Client: The target is a maleylpyruvate isomerase family protein from the Terrabacteria group: MSEQSSEIERNRAELKRMRAIVTRLDDEELSRPVNESWTVAGVLAHVAFWDGRALFLVEKLVRGEPLSPSDEEPEDVDWINDATRPLIHAIPPRRAADLALSLAEAVDERLASLKPELVRKTWPSDPTSPVNASRAEHRGEHLDEIEASLRN

The starting nanobody, numbered sequentially like the target, is: QVQLVESGGGLVQAGGSLRLSCAVSGRTGEGAAFGWFRQAPGKEREFVATIYRMDSRTLYADSVKGRFTISRDTAKNMVFLQMNSLKIEDTALYYCAVLLSARRYLVPDPDKYNYWGQGTQVTVSS

Predicted structure:
């Protein structure tokens, strides 16, 4: 089984997990703090933002567009997260949860449909690629945070 | 405040393997990268490998590419360096470090890293 097929399965598992969590939580639970900086809904929309960026890069790859230097190198992730946080928290909580699901579905479907020649141009198949086909780790880590915060 | 503690160093014959571990305590943002550096006596610290926290992408020095593998265990907040096919010239004190706001051009530069471990000695014998 190829590395890409394994990543697709892992992505799907965390998306299924995310969908189950989102379906279970009510609006009050979505508004609860996860930590000092983020609510549950905030974390979900944060996941949506990064799945959306991954989708944008996959679509550039599919169109054959050249990558820019910003695409090829990690940006200042903490600055981006801090700058987007007030906008993310302005999204109504149920809408934020819906965005997390829809963007994860969109990027997972796009990654799963890549022709083999394009799969070889994504990470982890190409260790230098900025196009990250592995969405599961980022989703899973944040879903763990959400679940831990709700047990308290 | 981030603390890093290396372990797993030791004496090994050329051609052998070792696995270094780095226990990370304290919190980082997603923009951080974790690096391994090494320093032989009388030499400057040399970049070995880096792993980005957010997406686990990696970068290696040419001298170790194909022989060393950096990895993370996110649940245990650990960083590892698997060293295979060791050579006498790999003998050095190995450090774990964190770069809080990672950029590709900063990753090989030890002067840019914010927090450092104490180091663990690797000695490769003939």
């Amino acid at each position: 089984m190829s590395e890409q097929s394994s990543e697709i399965e892992r992505n799907r598992a965390e998306l299924k997990r995310m969908r189950a969590i989102v379906t279970r939580l009510d609006d009050e639970e979505l508004s609860r703090p996860v930590n000092e900086s983020w609510t549950v809904a905030g974390v979900l929309a944060h996941v949506a933002f990064w799945d959306g960026r991954a989708l944008f890069l996959v679509e550039k790859l599919v169109r054959g567009e050249p990558l820019s230097p910003s695409d090829e190198e990690p940006e200042d992730v903490d600055w981006i997260n801090d700058a987007t946080r007030p906008l993310i928290h302005a999204i109504p909580p149920r809408r934020a949860a819906d965005l997390a699901l829809s963007l994860a579905e969109a990027v997972d479907e796009r990654l799963a449909s890549l022709k083999p020649e394009l799969v070889r141009k994504t990470w982890p198949s190409d260790p230098t690629s900025p196009v990250n086909a592995s969405r599961a780790e980022h989703r899973g880590e944040h879903l763990d945070e959400i679940e831990a915060s709700l047990r308290n | 405040q981030v603390q890093l503690v290396e372990s797993g160093g030791g004496l090994v014959q050329a051609g052998g393997s070792l696995r270094l571990s780095c226990a990370v305590s304290g919190r980082t943002g997603e923009g951080a990268a974790f690096g391994w550096f090494r320093q032989a006596p009388g030499k400057e610290r040399e970049f070995v490998a880096t792993i980005y926290r957010m997406d686990s992408r990696t970068l290696y020095a040419d001298s170790v590419k194909g022989r060393f593998t950096i990895s993370r265990d996110t649940a245990k907040n650990m960083v590892f360096l698997q060293m295979n096919s060791l050579k006498i010239e790999d003998t050095a004190l190995y450090y774990c470090a964190v770069l809080l706001s990672a950029r590709r051009y900063l990753v090989p530069d030890p002067d840019k890293y914010n927090y450092w471990g104490q180091g663990t000695q690797v000695t490769v014998s003939s």

What is the site like?

Consultant: It is largely helical, with an acidic stretch from target Asp71 to Asp78. Binder Glu30 hydrogen-bonds to target His46, Asn81, His138 and His142, while binder Met54 rests against target Trp50, Val77 and His138. All structures and effects here come from comparing computed models, not from measurement. Each variant is judged against the template, the best design so far.

Client: What about tyrosine in place of Phe34 in CDR1, phenylalanine in place of Tyr52 in CDR2 and arginine in place of Tyr105 in CDR3?

Consultant: Predicted affinity is essentially unchanged. These positions have little contact before or after. Binder Arg72 gains a salt bridge to target Glu141, while binder Arg103 loses one to target Asp76.

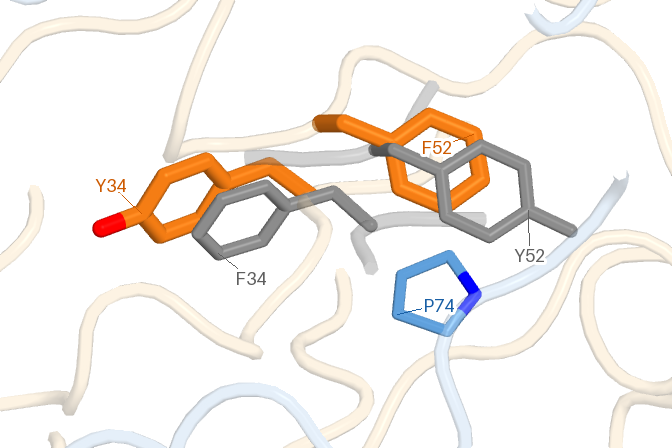
Binder Phe52 and Tyr34 with target Pro74; old side chains are gray, new ones orange and target residues blue. Dashes in these pictures mark polar contacts in a single prediction; the text counts only contacts that most of the models share.

Client: And phenylalanine in place of Tyr52 with glycine in place of Tyr105?

Consultant: This is computed to be neutral. Both new residues merely graze target Glu73, suggesting that neither the Tyr52 hydroxyl nor the Tyr105 ring contributes much here.

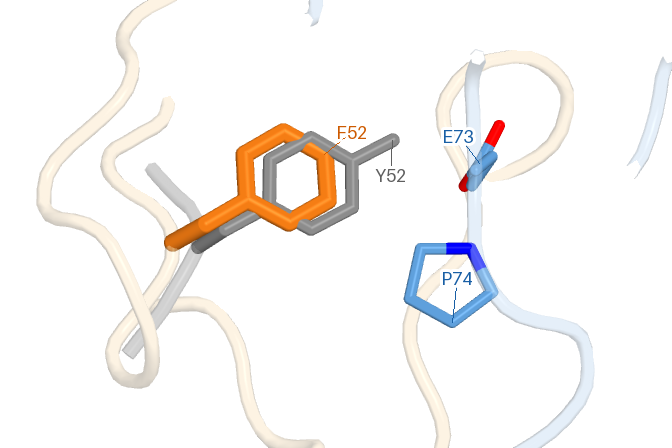
Phenylalanine at binder position 52, with target Glu73 and Pro74.

Client: Tyrosine in place of Gly29 in CDR1, with glycine in place of Ala102 and phenylalanine in place of Arg104 in CDR3?

Consultant: Predicted affinity is far lower, and no reliable pose emerges. Phenylalanine cannot reproduce the salt bridge from Arg104 to target Glu73, though the other substitutions may share the blame.

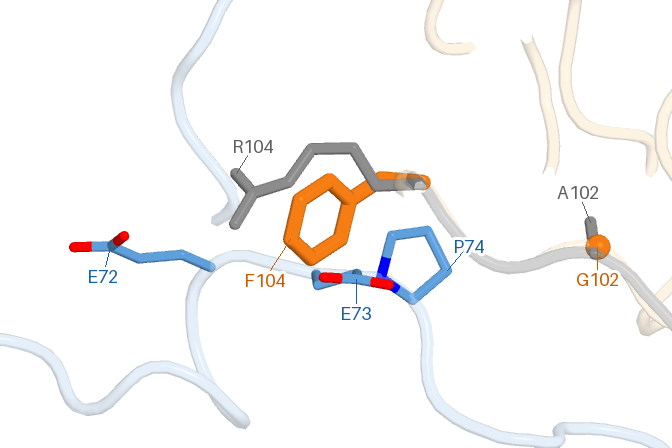
Binder Phe104 and Gly102 overlaid on the template's pose, with target Glu72, Glu73 and Pro74.

Client: In CDR2, glutamate in place of Asp55 and asparagine in place of Ser56?

Consultant: The pair is predicted to boost binding and becomes the template. Asp55 only brushes the target. Glu55, one carbon longer, lies against target Trp50, hydrogen-bonds to Asn132 and forms a salt bridge with Arg135. Position 56 trades a hydrogen bond to target Glu137 for contact with Trp123. The pose also shifts, so extra reach may be only part of the explanation.

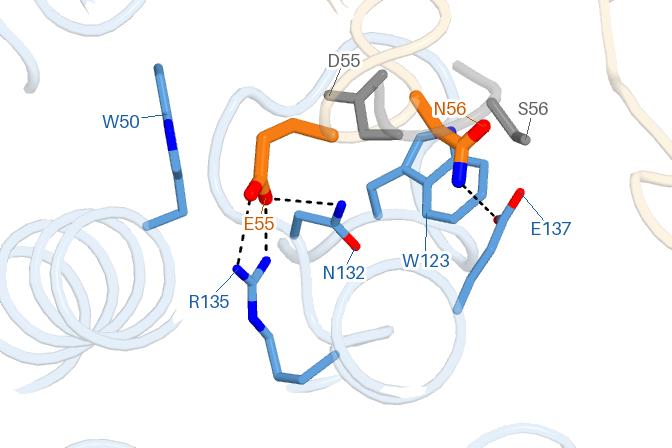
Binder Glu55 and Asn56, with target Trp50, Trp123, Asn132, Arg135 and Glu137.

Client: Histidine in place of Tyr52, isoleucine in place of Glu55 and lysine in place of Arg104?

Consultant: These are computed to be unfavorable. Ile55 touches target Pro74 but forfeits glutamate's polar bonds. His52 moves from target Pro74 to Val77, and Lys104 keeps only the contact with target Glu73.

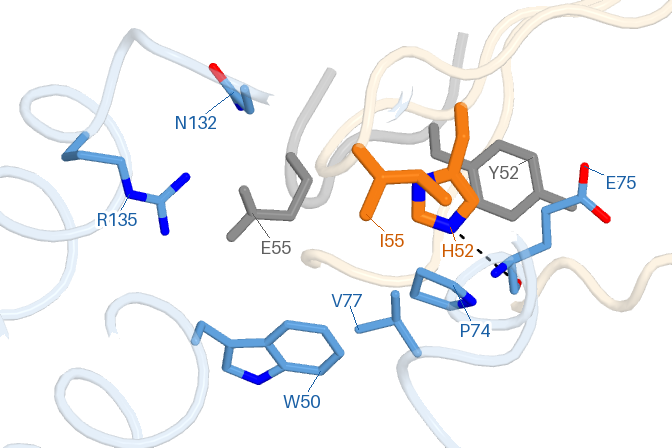
Binder Ile55 and His52, with target Trp50, Pro74, Val77, Asn132 and Arg135.

Client: Aspartate in place of Glu55 and lysine in place of Arg57, also in CDR2?

Consultant: They are predicted to destabilize the complex, although both preserve charge. In a shifted pose, Asp55 retains only a hydrogen bond to target Asn132. Lys57 lies against target Trp123, giving up arginine's bonds to Glu72, Glu73 and Glu75.

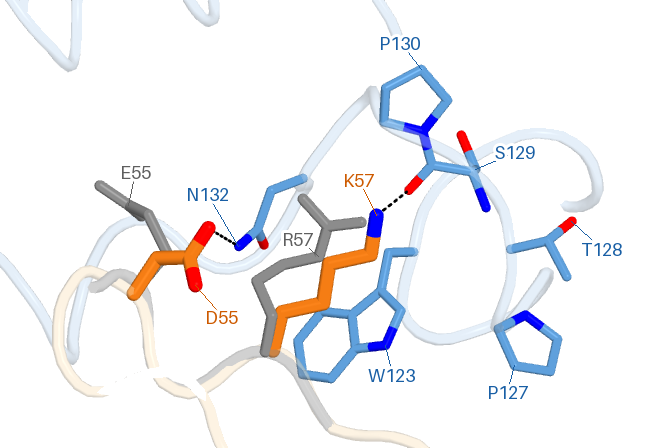
Binder Lys57 and Asp55, with the template overlaid on the new pose, near target Trp123, Pro130 and Asn132.

Client: Arginine in place of Gly31 in CDR1 and leucine in place of Thr58 in CDR2?

Consultant: Predicted affinity drops sharply, leaving the placement uncertain. In the template, the Gly31 backbone bonds to target Asp78, and Thr58 to the backbone of target Pro127. Arginine may crowd the former, and leucine has no hydroxyl for the latter.

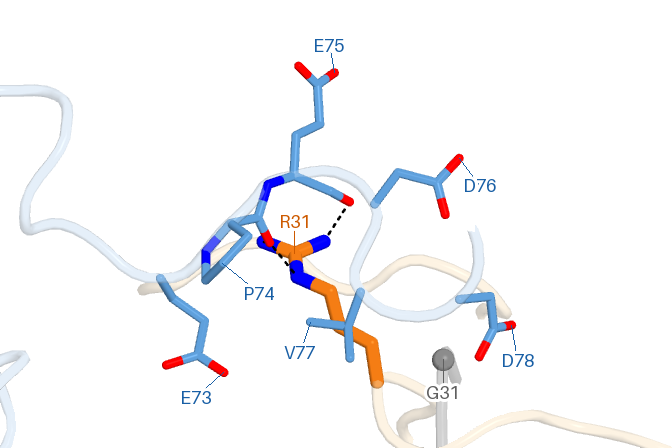
Arginine at binder position 31, with target Glu73 through Asp78.

Client: Leucine in place of Tyr52 and methionine in place of Asn56?

Consultant: This variant is predicted to diminish binding. Met56 adds contact with target Glu137, but Leu52 leaves target Pro74 for Glu73. The pose shifts and binder Arg57 loses its bonds to the backbone of target Glu72 and Glu73, a plausible cost.

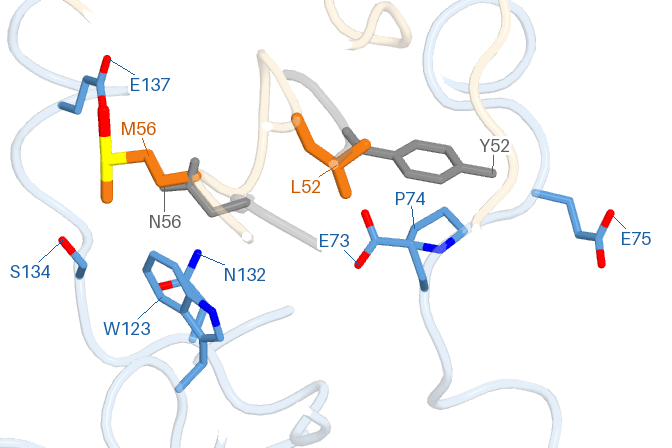
Binder Met56 and Leu52, with target Glu73, Pro74, Trp123 and Glu137.

Client: Aspartate in place of Glu55, isoleucine in place of Thr58 and asparagine in place of Ser101 in CDR3?

Consultant: Predicted affinity is lower. Asp55 scarcely reaches target Asn132 and misses Arg135. Ile58 still bonds to target Pro127, now backbone to backbone, and position 101 switches its hydrogen bond from target Asp78 to Asp76.

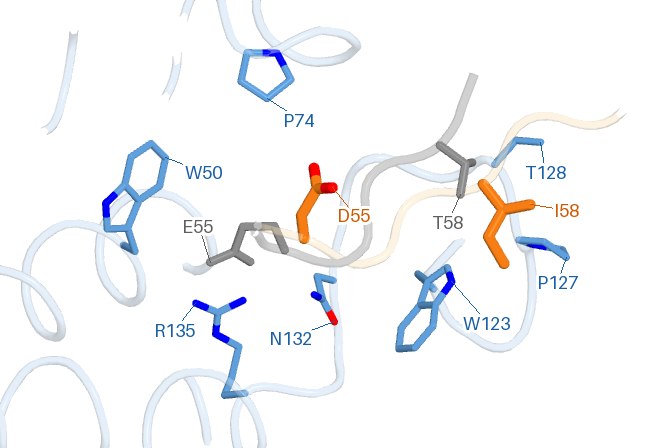
Binder Asp55 and Ile58, with target Trp50, Pro127, Asn132 and Arg135.

Client: Arginine in place of Tyr52 and lysine in place of Arg57?

Consultant: The combination is computed to be unfavorable. The pose shifts, Arg52 only skims target Pro74, and Lys57 leaves the acidic stretch for target Trp123, Ser129 and Asn132. Neither new side chain finds a salt bridge.

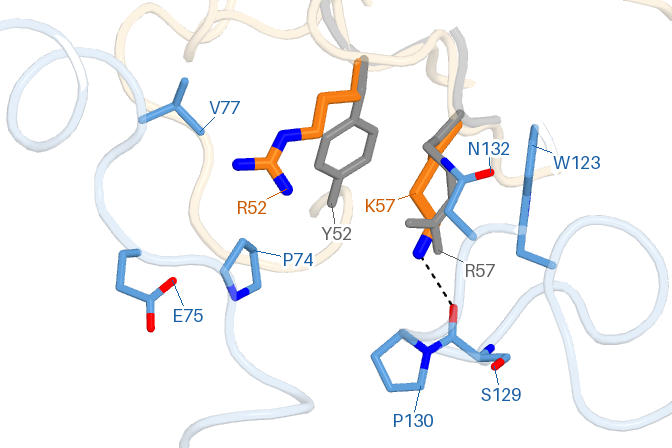
Binder Lys57 and Arg52, with the template overlaid on the new pose, near target Pro74, Trp123, Ser129 and Asn132.

Client: Arginine in place of Tyr52, tyrosine in place of Asn56 and tyrosine in place of Arg104?

Consultant: Together they are predicted to destabilize the complex. Arg52 gains a salt bridge to target Glu73 and Tyr56 a hydrogen bond to target Glu141. However, positions 52 and 104 both lose target Pro74, and 56 loses Trp123, which may outweigh those gains.

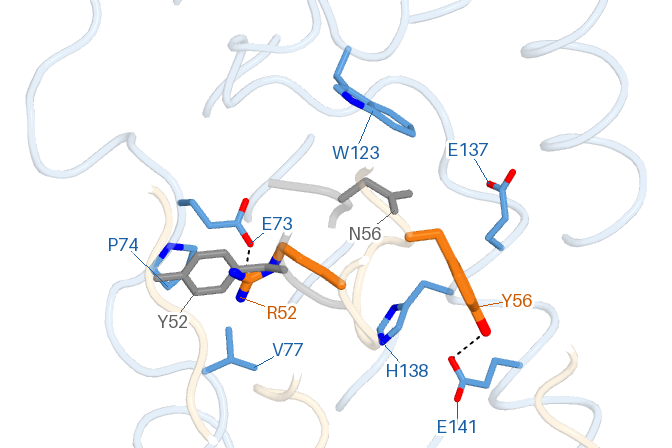
Binder Tyr56 and Arg52, with target Glu73, Pro74, Trp123, Glu137 and Glu141.

Client: Alanine in place of Gly31 and phenylalanine in place of Glu55?

Consultant: These are computed to be strongly unfavorable, with no trustworthy pose. A bulky ring cannot supply glutamate's polar bonds, and even a methyl at 31 might disturb the backbone beside target Asp78.

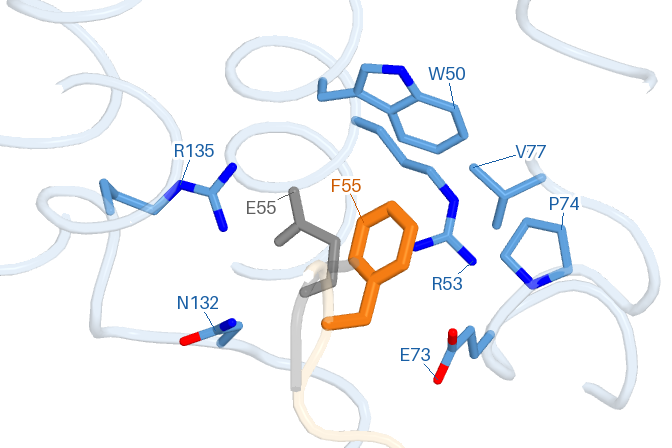
Phenylalanine at binder position 55, with target Trp50, Asn132 and Arg135.

Client: In CDR2, lysine in place of Arg53 and asparagine in place of Glu55?

Consultant: Predicted affinity is much higher, making this the template. Lys53 preserves the salt bridge to target Glu141, while Asn55 abandons glutamate's partners and lightly touches target Glu73, Pro74 and Glu75. Binder Arg57 gains backbone partners in target Thr128 and Ser129 and escapes the like charge of target Arg53. That may help, but the contacts do not explain so large a gain.

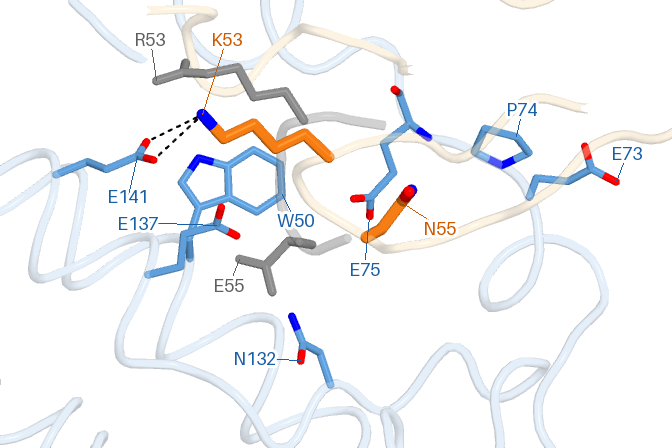
Binder Asn55 and Lys53, with target Glu73, Pro74, Glu75 and Glu141.

Client: Asparagine in place of Gly31, tryptophan in place of Tyr52 and phenylalanine in place of Leu100 in CDR3?

Consultant: The set is predicted to diminish binding. Asn31 hydrogen-bonds to target Asp78, Trp52 keeps target Pro74, and Phe100 loses only a faint touch on target Asp78. The contacts offer no clear cause.

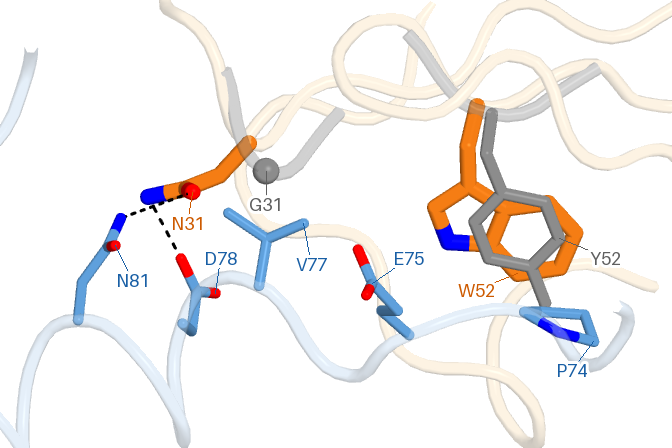
Binder Asn31 and Trp52, with target Pro74, Val77 and Asp78.

Client: Glutamate in place of Asn55, lysine in place of Arg57 and aspartate in place of Asn114 in CDR3?

Consultant: This is predicted to stabilize the complex and becomes the template. Glu55 recovers target Trp50, Asn132 and Arg135. Though close to target Arg53, Lys57 now forms a salt bridge with target Glu75 and bonds to the backbone of Asp71 and Glu73. Position 114 has no lasting contact before or after. Lysine's different fate here suggests that its neighbors matter.

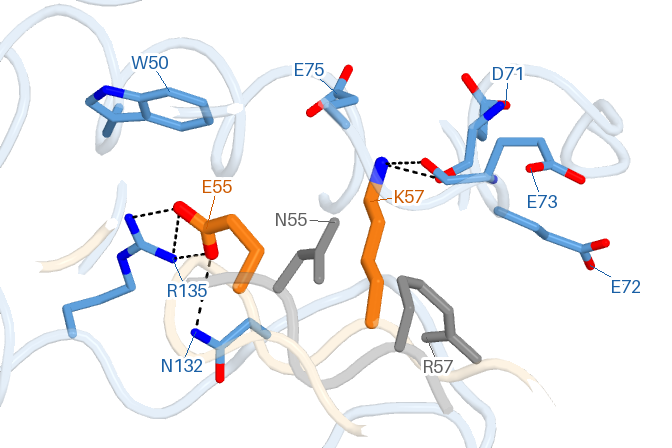
Binder Lys57 and Glu55, with target Trp50, Asp71, Glu73, Glu75, Asn132 and Arg135.

Client: Glutamate in place of Lys53 and tyrosine in place of Glu55?

Consultant: Predicted affinity falls steeply, and the pose is unresolved. Glu53 would probably repel target Glu141, and Tyr55 cannot form the salt bridge with target Arg135.

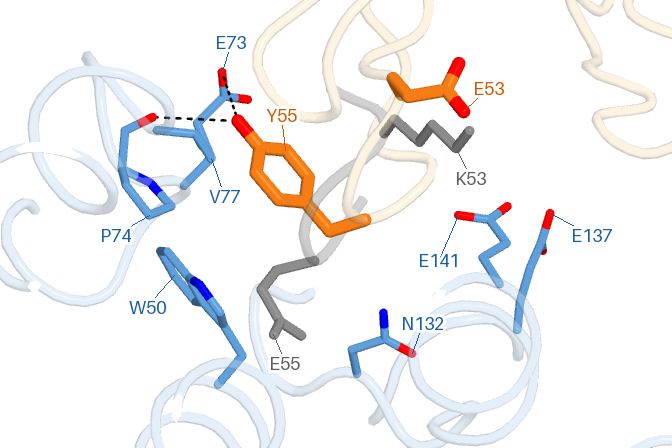
Binder Tyr55 and Glu53, with target Trp50, Asn132, Glu137 and Glu141.

Client: Proline in place of Met54 in CDR2 and aspartate in place of Arg104?

Consultant: They are predicted to destabilize the complex severely, with no dependable arrangement. Proline likely constrains the loop and sacrifices methionine's nonpolar contacts, while Asp104 would bring negative charge toward target Glu73.

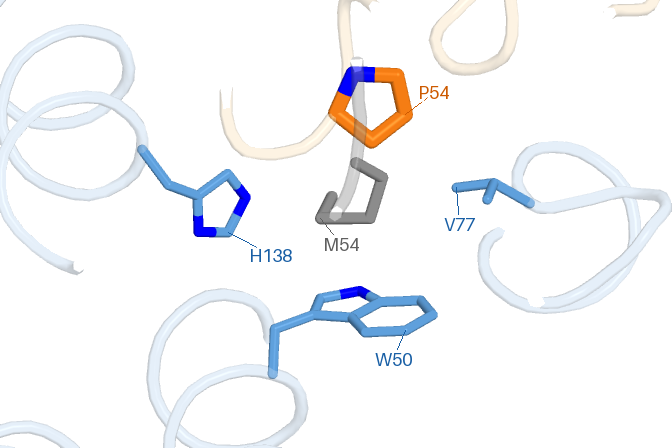
Proline at binder position 54, with target Trp50, Val77 and His138.

Client: Which design is best overall?

Consultant: The one carrying Lys53, Glu55, Asn56, Lys57 and Asp114, with a confidently modelled interface and far higher predicted affinity than the start: QVQLVESGGGLVQAGGSLRLSCAVSGRTGEGAAFGWFRQAPGKEREFVATIYKMENKTLYADSVKGRFTISRDTAKNMVFLQMNSLKIEDTALYYCAVLLSARRYLVPDPDKYDYWGQGTQVTVSS

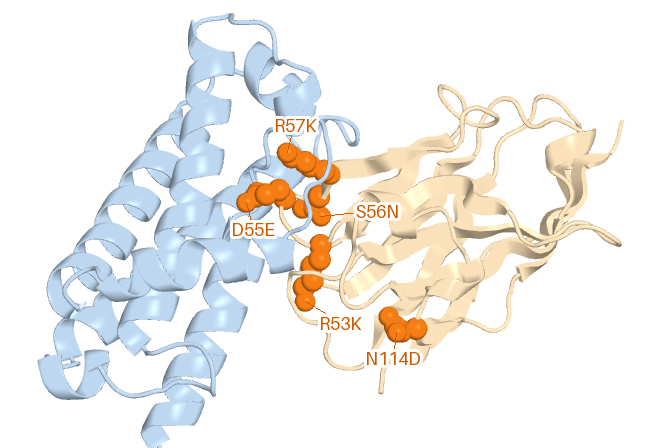
The final complex, with the target pale blue, the binder pale orange and substituted side chains as orange spheres.

Client: What does this target want from a binder?

Consultant: The predictions favor positive side chains at binder positions 53, 57, 72 and 104, facing target Glu141, Glu75, Glu137 and Glu73 respectively. They favor nonpolar contact from Met54 to target Trp50 and from Tyr52 to target Pro74. At 55, glutamate reaches target Arg135 where aspartate falls short, though asparagine also serves alongside Lys53. Binder Glu30 holds a polar network, but is never varied.

They disfavor variants that enlarge Gly31, put aromatic rings at 55, introduce proline at 54, or reverse the charge at 53 or 104. Because substitutions always come in groups, each individual preference remains an inference.